# Antibody mutations against 7,8-dihydroneopterin aldolase

The target is 7,8-dihydroneopterin aldolase from Alteromonadaceae.

Target sequence (residues unprefixed): MDKIIIQGLEVKSLIGVYDWERKAKQALLIDIELNVDLSVAAKSDNVSDTIDYAALALAVEEIANNSEFQLLEALASHIIEHLLSYQGVENAKLAITKPNILPNAVAVTVELSRESN

Starting Fv (heavy chain H:, light chain L:, each numbered sequentially): VH: EVQLVESGGGLVQPGGSLRLSCAASGLLGDFYIMRWVRQAPGKGLEWVSLINSFGQIKYADSVKGRFIISRHNSKNILYLQMNSLRAEDTAVYFCARRDYLTLEDVWGQGTAVTVSA VL: DIQLTQSPSFLSASVGDRVTITCRASQGIGRFLAWYQQKPGRAPKLLIYAASRLQSGVPSRFSGSGSGTVFTLTISSLQPEDFATYYCQQSENTPWTFGQGTKLEIK

Predicted complex (target, then binder):
């Protein structure tokens, strides 16, 4: 199955359970994989035959920026549901990485995979 | 094609209450943010409150504790309950909706609120 | 709170002119900056979102640029229907805030 992949999308969100986390937005990294048939767009060379991934990335940035979830899992769940609403998306994979949150680890990543329908 | 119609404005004495409604019609998506924005006579725009499709709510400091935003999803209606009204709340109140899938930004015509003795 | 200051507050220009309106934020807001047009007695209309993205249905003579703290709206060739007040608005953080507005008069 063909894919559109967006790697390392930086967003800001109010995320976490601690008092200091509720007062300031944190930078997160989002990786997106969309399973979608690209054959029509590849033949037509027409943007209307594919997903506008620039607009999608901006929508994800807006969703994250306007969100105040406590858990990465909750934020990821809501973003992936939005991704599945795009026409032609059969499956989506979404990873959200919160860097520098554990003293002895580089980051914590939550990854979700969901099917459309 | 989405349309918003505000109602419920009027004349009210200081300390009184009003409930504004914003009825949405047309083909409505599940991923959006809605907000109330007001404009005092002869003045600029002021953000009042927002609610996103995930149910998360924010208020301007000037209205926090006095105004309550809510929604009725089955009727596609956004409400703004305004309590303890003050003269400085006198404004035209606009309802606006941003759709994350289509990127449409739709505004109603506004409903006027006058707070005076 | 993030304050937005527009310059100029008033602008008079002729049809066909290139006009530029500046919005300065009191702190960094990334690209979370929108431009609105408002005609008297009407609701605001979104022109530009994400600092530089043209909203669907908006004429291409409108453009936006900037990031961080300084942003511009440009009208490349002013038309009679562009008489209005223009507002910038940040959505980086609540409370969302608007600039004070720029009133554009056309001769």
């Amino acid at each position: 199955m063909d894919k559109i992949i967006i790697q390392g999308l930086e967003v800001k969100s109010l995320i976490g359970v601690y008092d200091w986390e509720r007062k300031a937005k944190q930078a997160l990294l989002i990786d997106i994989e969309l399973n979608v048939d690209l054959s029509v767009a590849a033949k037509s060379d027409n943007v209307s035959d594919t997903i506008d991934y620039a607009a999608l990335a901006l929508a994800v940035e807006e969703i994250a920026n306007n969100s105040e979830f406590q858990l990465l899992e909750a934020l990821a769940s809501h973003i992936i549901e939005h991704l599945l609403s795009y026409q032609g998306v059969e499956n989506a994979k979404l990873a959200i990485t919160k860097p520098n949150i554990l003293p002895n680890a580089v980051a914590v990543t939550v990854e979700l995979s969901r099917e459309s329908n | 094609e989405v349309q918003l119609v505000e109602s419920g404005g009027g004349l009210v004495q200081p300390g009184g209450s009003l409930r504004l409604s914003c009825a949405a019609s047309g083909l409505l998506g599940d991923f959006y943010i809605m907000r109330w924005v007001r404009q005092a006579p002869g003045k600029g725009l002021e953000w009042v409150s927002l609610i996103n499709s995930f149910g998360q709510i924010k208020y301007a400091d000037s209205v926090k504790g006095r105004f309550i935003i809510s929604r009725h999803n089955s009727k596609n209606i956004l409400y703004l309950q305004m309590n303890s009204l003050r003269a400085e709340d006198t404004a035209v109140y606009f309802c606006a909706r941003r759709d994350y899938l289509t990127l449409e930004d739709v505004w109603g015509q506004g409903t006027a609120v006058t707070v005076s003795a | 709170d993030i304050q937005l200051t527009q310059s100029p507050s008033f602008l008079s220009a002729s049809v066909g002119d290139r006009v530029t309106i500046t919005c300065r934020a009191s702190q960094g807001i990334g690209r979370f900056l929108a431009w609105y047009q408002q005609k008297p007695g009407r609701a605001p209309k979104l022109l530009i979102y994400a600092a530089s993205r043209l909203q669907s249905g908006v004429p291409s003579r409108f453009s936006g640029s900037g990031s961080g703290t300084v942003f511009t709206l440009t009208i490349s060739s002013l038309q009679p229907e562009d008489f209005a007040t223009y507002y910038c608005q940040q959505s980086e953080n609540t409370p969302w805030t608007f600039g004070q507005g720029t009133k554009l008069e056309i001769k």

All structures and binding outcomes here are computed predictions, and none comes from an experiment.

## 1. Leucine in place of L:Ser91

L:Ser91, in CDR-L3, hydrogen-bonds through its backbone to target Asn65. The mutation is expected to reduce affinity, so the starting design remains the parent. The backbone bond survives and L:Trp96 gains contact with Asn66, which leaves the decline unexplained.

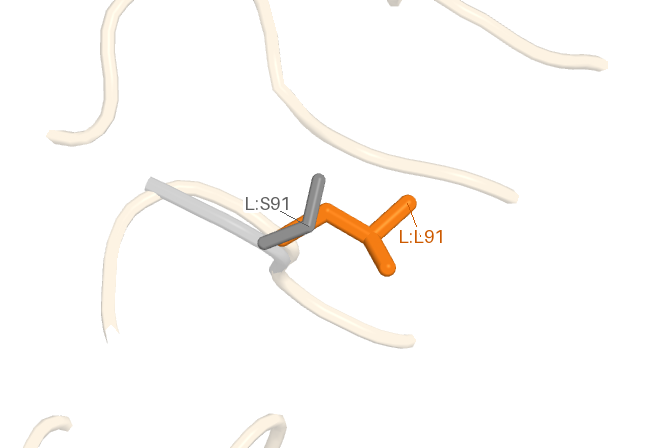
Leucine in place of L:Ser91, old side chain gray and new orange, with no target residue (blue in other close-ups) near enough to draw. Throughout, dashed lines are the polar contacts of just the one model drawn; a bond that most other predictions lack is treated as absent in the text.

## 2. Alanine in place of L:Ser91, valine in place of L:Trp96

In CDR-L3, the serine's backbone bonds to Asn65, while the tryptophan only grazes Asn66. Together these mutations are expected to reduce affinity sharply. No reliable binding geometry emerges, and their effects cannot be separated.

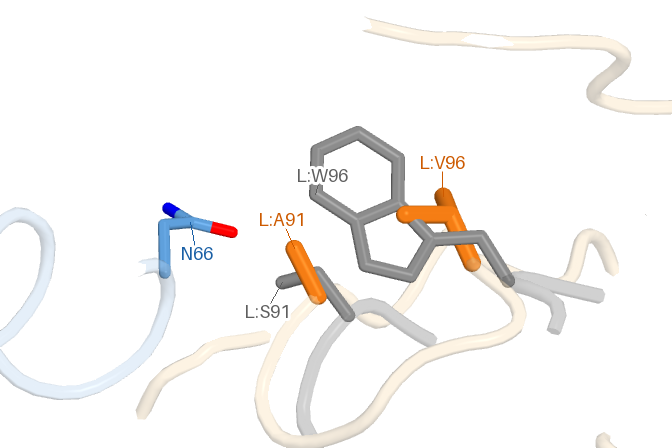
Alanine in place of L:Ser91 and valine in place of L:Trp96, with target Asn66.

## 3. Tyrosine in place of L:Phe32

This CDR-L1 phenylalanine rests against the target's helical Glu61 and Asn65. Adding a hydroxyl is expected to reduce affinity greatly. The complex cannot be modelled with confidence; possibly the ring's tip has no room for a polar group.

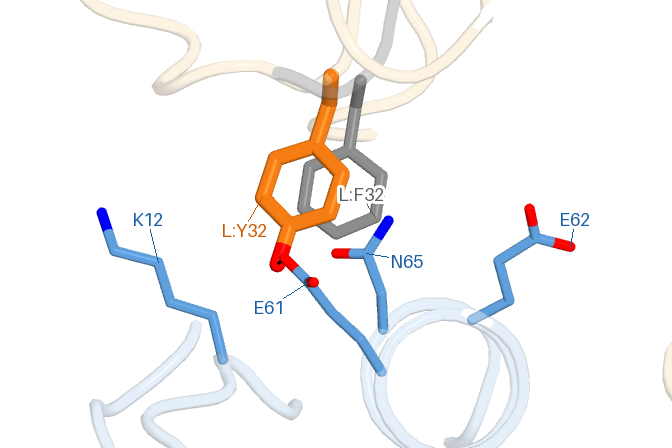
Tyrosine in place of L:Phe32, with target Lys12, Glu61, Glu62 and Asn65.

## 4. Valine in place of H:Tyr100

H:Tyr100, in CDR-H3, lies against Glu62 and Ile63 and hydrogen-bonds to Asn66. Reduced affinity is expected. Valine touches Ala59 and Ile63, and H:Gln56 loses contact with Phe69. The likely cost is giving up a broad ring and its hydrogen bond.

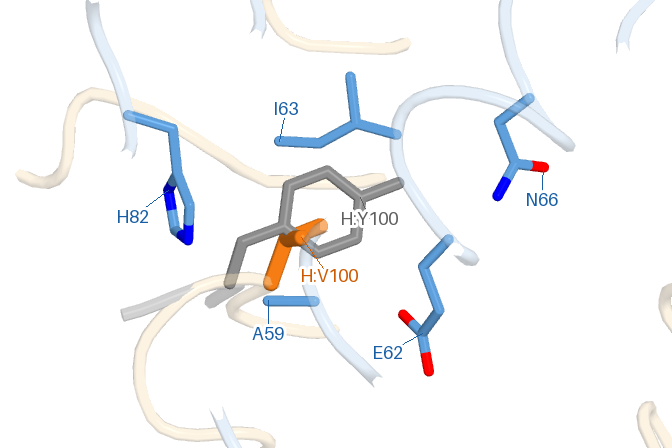
Valine in place of H:Tyr100, with target Ala59, Glu62, Ile63 and Asn66.

## 5. Leucine in place of H:Ile33, glycine in place of H:Tyr100

H:Ile33, in CDR-H1, contacts Asn66, which the tyrosine also engages while covering Glu62 and Ile63. This mutant is expected to have much reduced affinity, and its placement is uncertain. Losing the ring plausibly contributes, as with valine, but leucine may matter too.

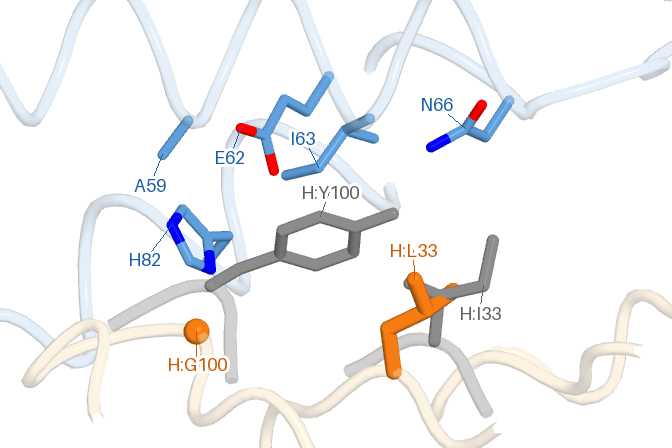
Leucine in place of H:Ile33 and glycine in place of H:Tyr100, with target Glu62, Ile63 and Asn66.

## 6. Tryptophan in place of H:Phe31

H:Phe31, in CDR-H1, sits on the helical Glu81 and His82. The larger ring is expected to reduce affinity substantially. It keeps both contacts and adds Ser85, so the contacts alone do not explain the loss.

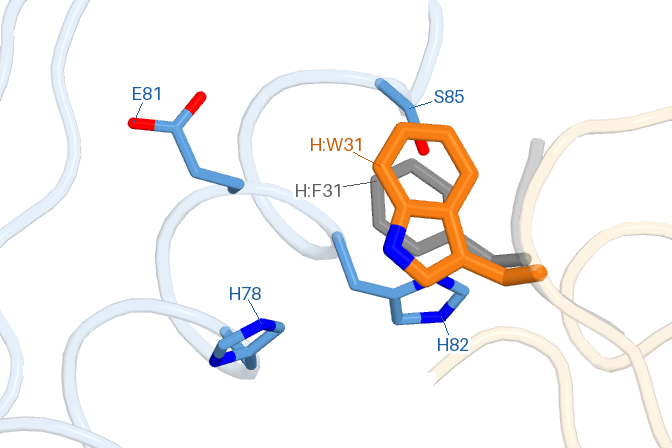
Tryptophan in place of H:Phe31, with target His78, Glu81, His82 and Ser85.

## 7. Glycine in place of H:Leu103, leucine in place of L:Tyr49

The CDR-H3 leucine contacts Ala55, and the framework tyrosine brushes Leu58 and Glu62. The pair is expected to reduce affinity. Glycine makes no lasting contact, L:Leu49 only skims Glu62, and H:Gln56 loses Phe69. Thinner packing is a plausible cause, though neither mutation is isolated.

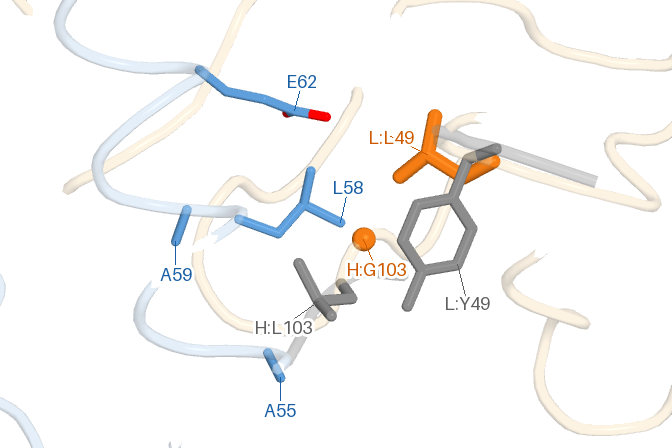
Glycine in place of H:Leu103 and leucine in place of L:Tyr49, with target Ala55, Leu58 and Glu62.

## 8. Aspartate in place of H:Phe54, tyrosine in place of L:Arg53

H:Phe54, in CDR-H2, nestles against Ile63, Phe69 and His78, while L:Arg53, in CDR-L2, meets Leu58. The combination is expected to enhance affinity and becomes the parent.

Tyrosine keeps the Leu58 contact, whereas aspartate hardly reaches Phe69 and His78. H:Phe31 picks up His78, and H:Gln56 loses Phe69. An aromatic ring may suit the nonpolar Leu58 better than a charged arginine does, but this mutant alone cannot assign the credit.

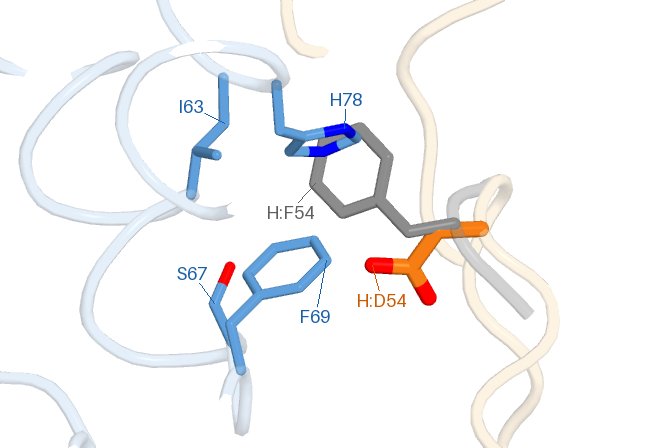
Aspartate in place of H:Phe54, with target Ile63, Ser67, Phe69 and His78.

## 9. Tyrosine in place of H:Leu103

The parent's leucine rests on Ala55. Tyrosine is expected to reduce affinity, although it contacts Leu58, Ala59 and Glu62 and hydrogen-bonds to Glu62 and the Ala59 backbone. Those bonds may not repay the cost of fitting a bulkier group and stripping water from its hydroxyl.

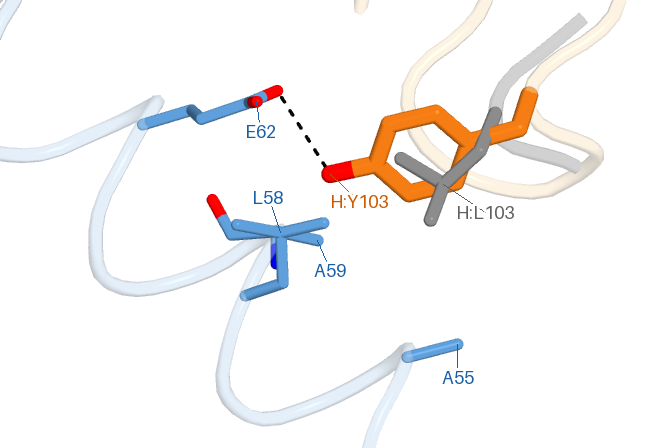
Tyrosine in place of H:Leu103, with target Ala55, Leu58, Ala59 and Glu62.

## 10. Glutamine in place of H:Arg98, serine in place of L:Phe32

H:Arg98, in CDR-H3, forms a salt bridge with Glu62, and L:Phe32 covers Glu61 and Asn65. A large reduction in affinity is expected. There is no dependable model to inspect, but losing the charge pair, the ring or both could be responsible.

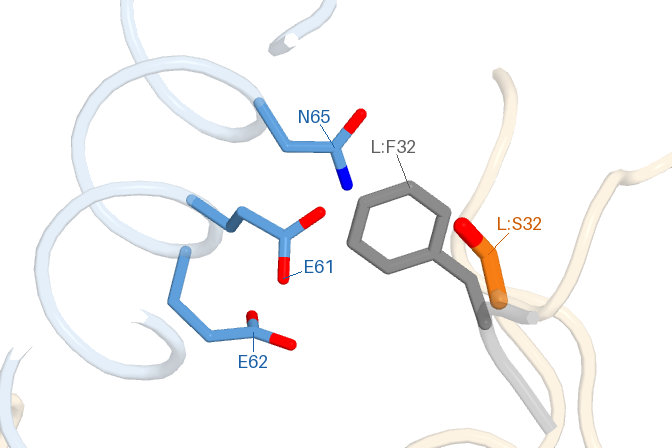
Serine in place of L:Phe32, with target Glu61, Glu62 and Asn65.

## 11. Tyrosines in place of L:Arg31 and L:Glu92

The CDR-L1 arginine makes a salt bridge with Glu61, and the CDR-L3 glutamate's backbone bonds to Lys25 and Asn65. These mutations are expected to reduce affinity. L:Tyr92 keeps the backbone bonds, while L:Tyr31 touches Leu58 and Glu61 and hydrogen-bonds to the latter. Neutral rings may complement this charged surface less well.

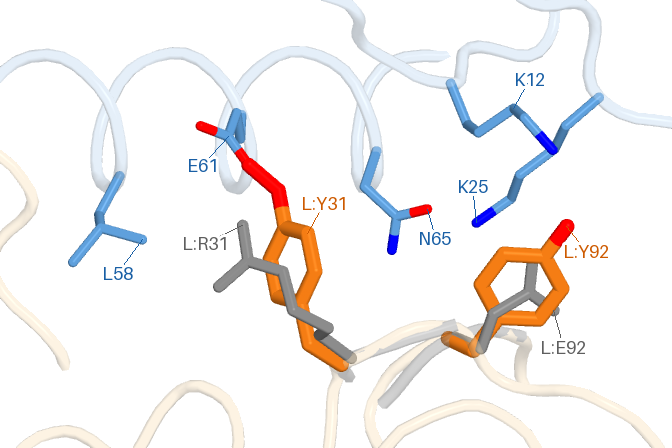
Tyrosines in place of L:Arg31 and L:Glu92, with target Lys12, Lys25, Leu58, Glu61 and Asn65.

## 12. Tryptophan in place of H:Tyr100

The tyrosine still lies over Glu62 and Ile63 and bonds to Asn66. Tryptophan is expected to enhance affinity and is carried forward.

It spans Glu62, Ile63 and Asn66, hydrogen-bonds to Glu62, and bonds through its backbone to His82 and Tyr86. Taken with the valine and glycine mutants, this suggests the site favors a broad aromatic face with a hydrogen-bond donor.

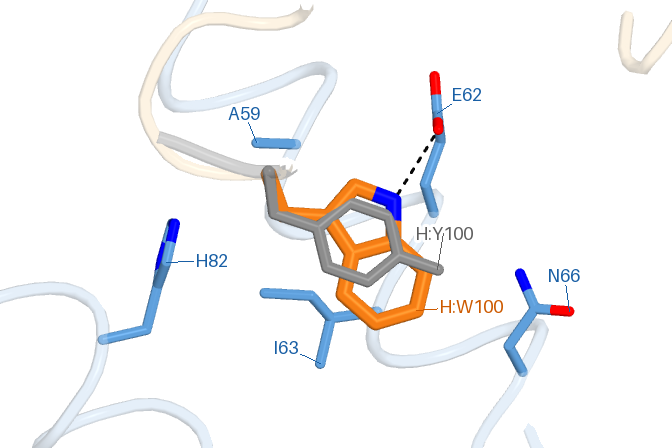
Tryptophan in place of H:Tyr100, with target Glu62, Ile63, Asn66 and His82.

## 13. Isoleucine in place of L:Tyr53, glutamate in place of L:Ser91

The tyrosine leans on Leu58, and the serine's backbone bonds to Asn65. Changing both is expected to reduce affinity steeply, and no trustworthy arrangement results. Glutamate might be repelled by the nearby Glu62, though the lost ring could also contribute.

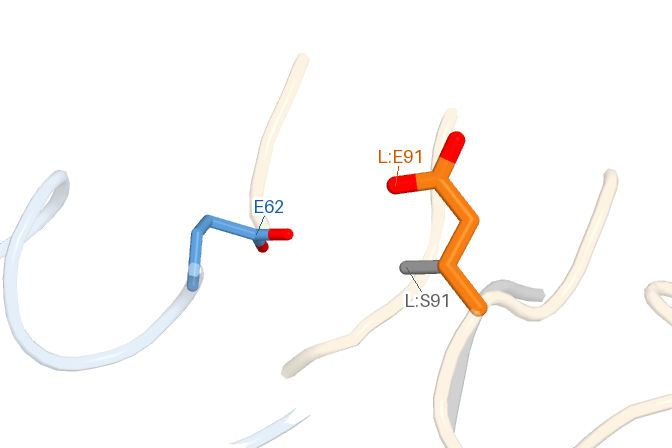
Glutamate in place of L:Ser91, with target Glu62.

## 14. Phenylalanine in place of H:Leu103, glycine in place of L:Phe32

In this parent, H:Leu103 touches Ala55 and Ala59, and L:Phe32 touches Asn65. Greatly reduced affinity is expected, with the binding geometry unresolved. Both positions have resisted single mutations, so either change could be to blame.

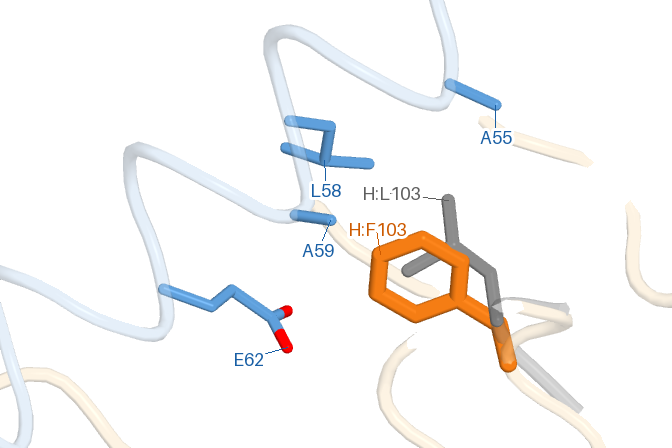
Phenylalanine in place of H:Leu103, with target Ala55, Leu58, Ala59 and Glu62.

## 15. Phenylalanine in place of H:Asp54

The aspartate makes only glancing contact with Ser67, Phe69 and His78. Restoring phenylalanine is expected to enhance affinity, and this mutant becomes the parent.

The ring again meets Ile63, Phe69 and His78. Covering this largely nonpolar patch apparently outweighs losing the contact of H:Phe31 with His78, the salt bridge of L:Arg31 with Glu61 and the backbone bond of L:Glu92 to Asn65. By inference, L:Tyr53 probably drives the gain in mutant 8.

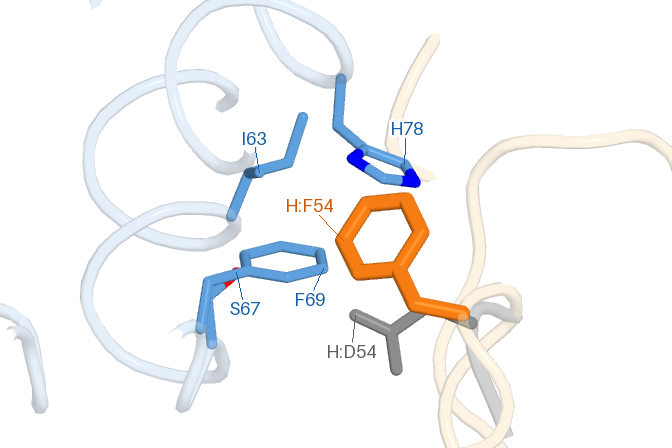
Phenylalanine in place of H:Asp54, with target Ile63, Ser67, Phe69 and His78.

## 16. Glutamate in place of H:Met34, tryptophan in place of H:Arg98

The CDR-H1 methionine has no consistent target contact, while the arginine pairs with Glu62. These mutations are expected to reduce affinity, so the parent stays.

Tryptophan hydrogen-bonds to Glu62, and H:Glu34 holds no target contact. The light chain gains contacts with Leu58, Glu62 and Asn65, but CDR-H3 loses some with Ala59, His82 and Ser85. The missing salt bridge, or a charge at a usually buried position, may explain the decline.

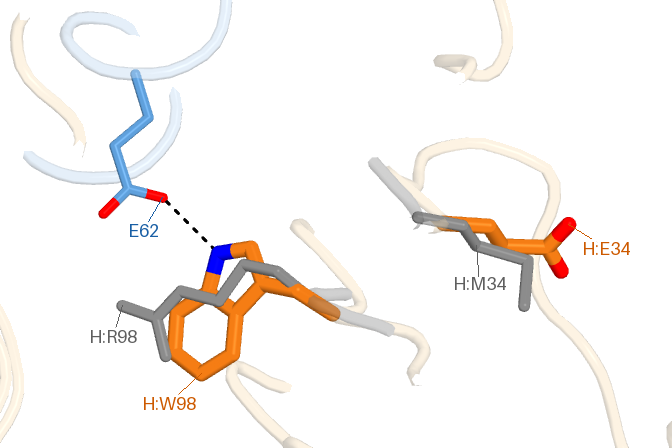
Glutamate in place of H:Met34 and tryptophan in place of H:Arg98, with target Glu62.

## What the predictions favor

Mutant 15 is the best overall. It carries tryptophan in place of H:Tyr100 and tyrosine in place of L:Arg53, which together are expected to enhance affinity greatly over the start, with a confidently modelled interface.

Final Fv: VH: EVQLVESGGGLVQPGGSLRLSCAASGLLGDFYIMRWVRQAPGKGLEWVSLINSFGQIKYADSVKGRFIISRHNSKNILYLQMNSLRAEDTAVYFCARRDWLTLEDVWGQGTAVTVSA VL: DIQLTQSPSFLSASVGDRVTITCRASQGIGRFLAWYQQKPGRAPKLLIYAASYLQSGVPSRFSGSGSGTVFTLTISSLQPEDFATYYCQQSENTPWTFGQGTKLEIK

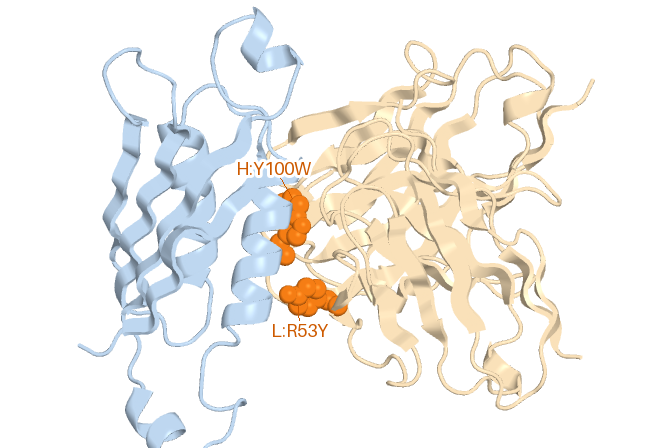
The final complex, target pale blue and binder pale orange, with side chains that differ from the start as orange spheres.

The predictions favor aromatic side chains along the target's helical stretch from Leu58 to Asn66: H:Trp100 over Glu62 and Ile63, L:Phe32 on Asn65, and probably L:Tyr53 on Leu58. H:Phe54 covers the adjoining Ile63, Phe69 and His78 patch, and H:Phe31 meets Glu81 and His82.

They also favor keeping the aliphatic H:Leu103, the small L:Ser91 and, on evidence from paired mutations only, the positive H:Arg98 opposite Glu62. H:Asn52, H:Gln56 and H:Lys58 supply polar contacts to Asn66 and Glu68, but are untested.

They disfavor shrinking H:Trp100, replacing L:Phe32, putting an acid in place of H:Phe54, and enlarging H:Phe31, H:Leu103 or L:Ser91, even when the larger residue makes more contacts.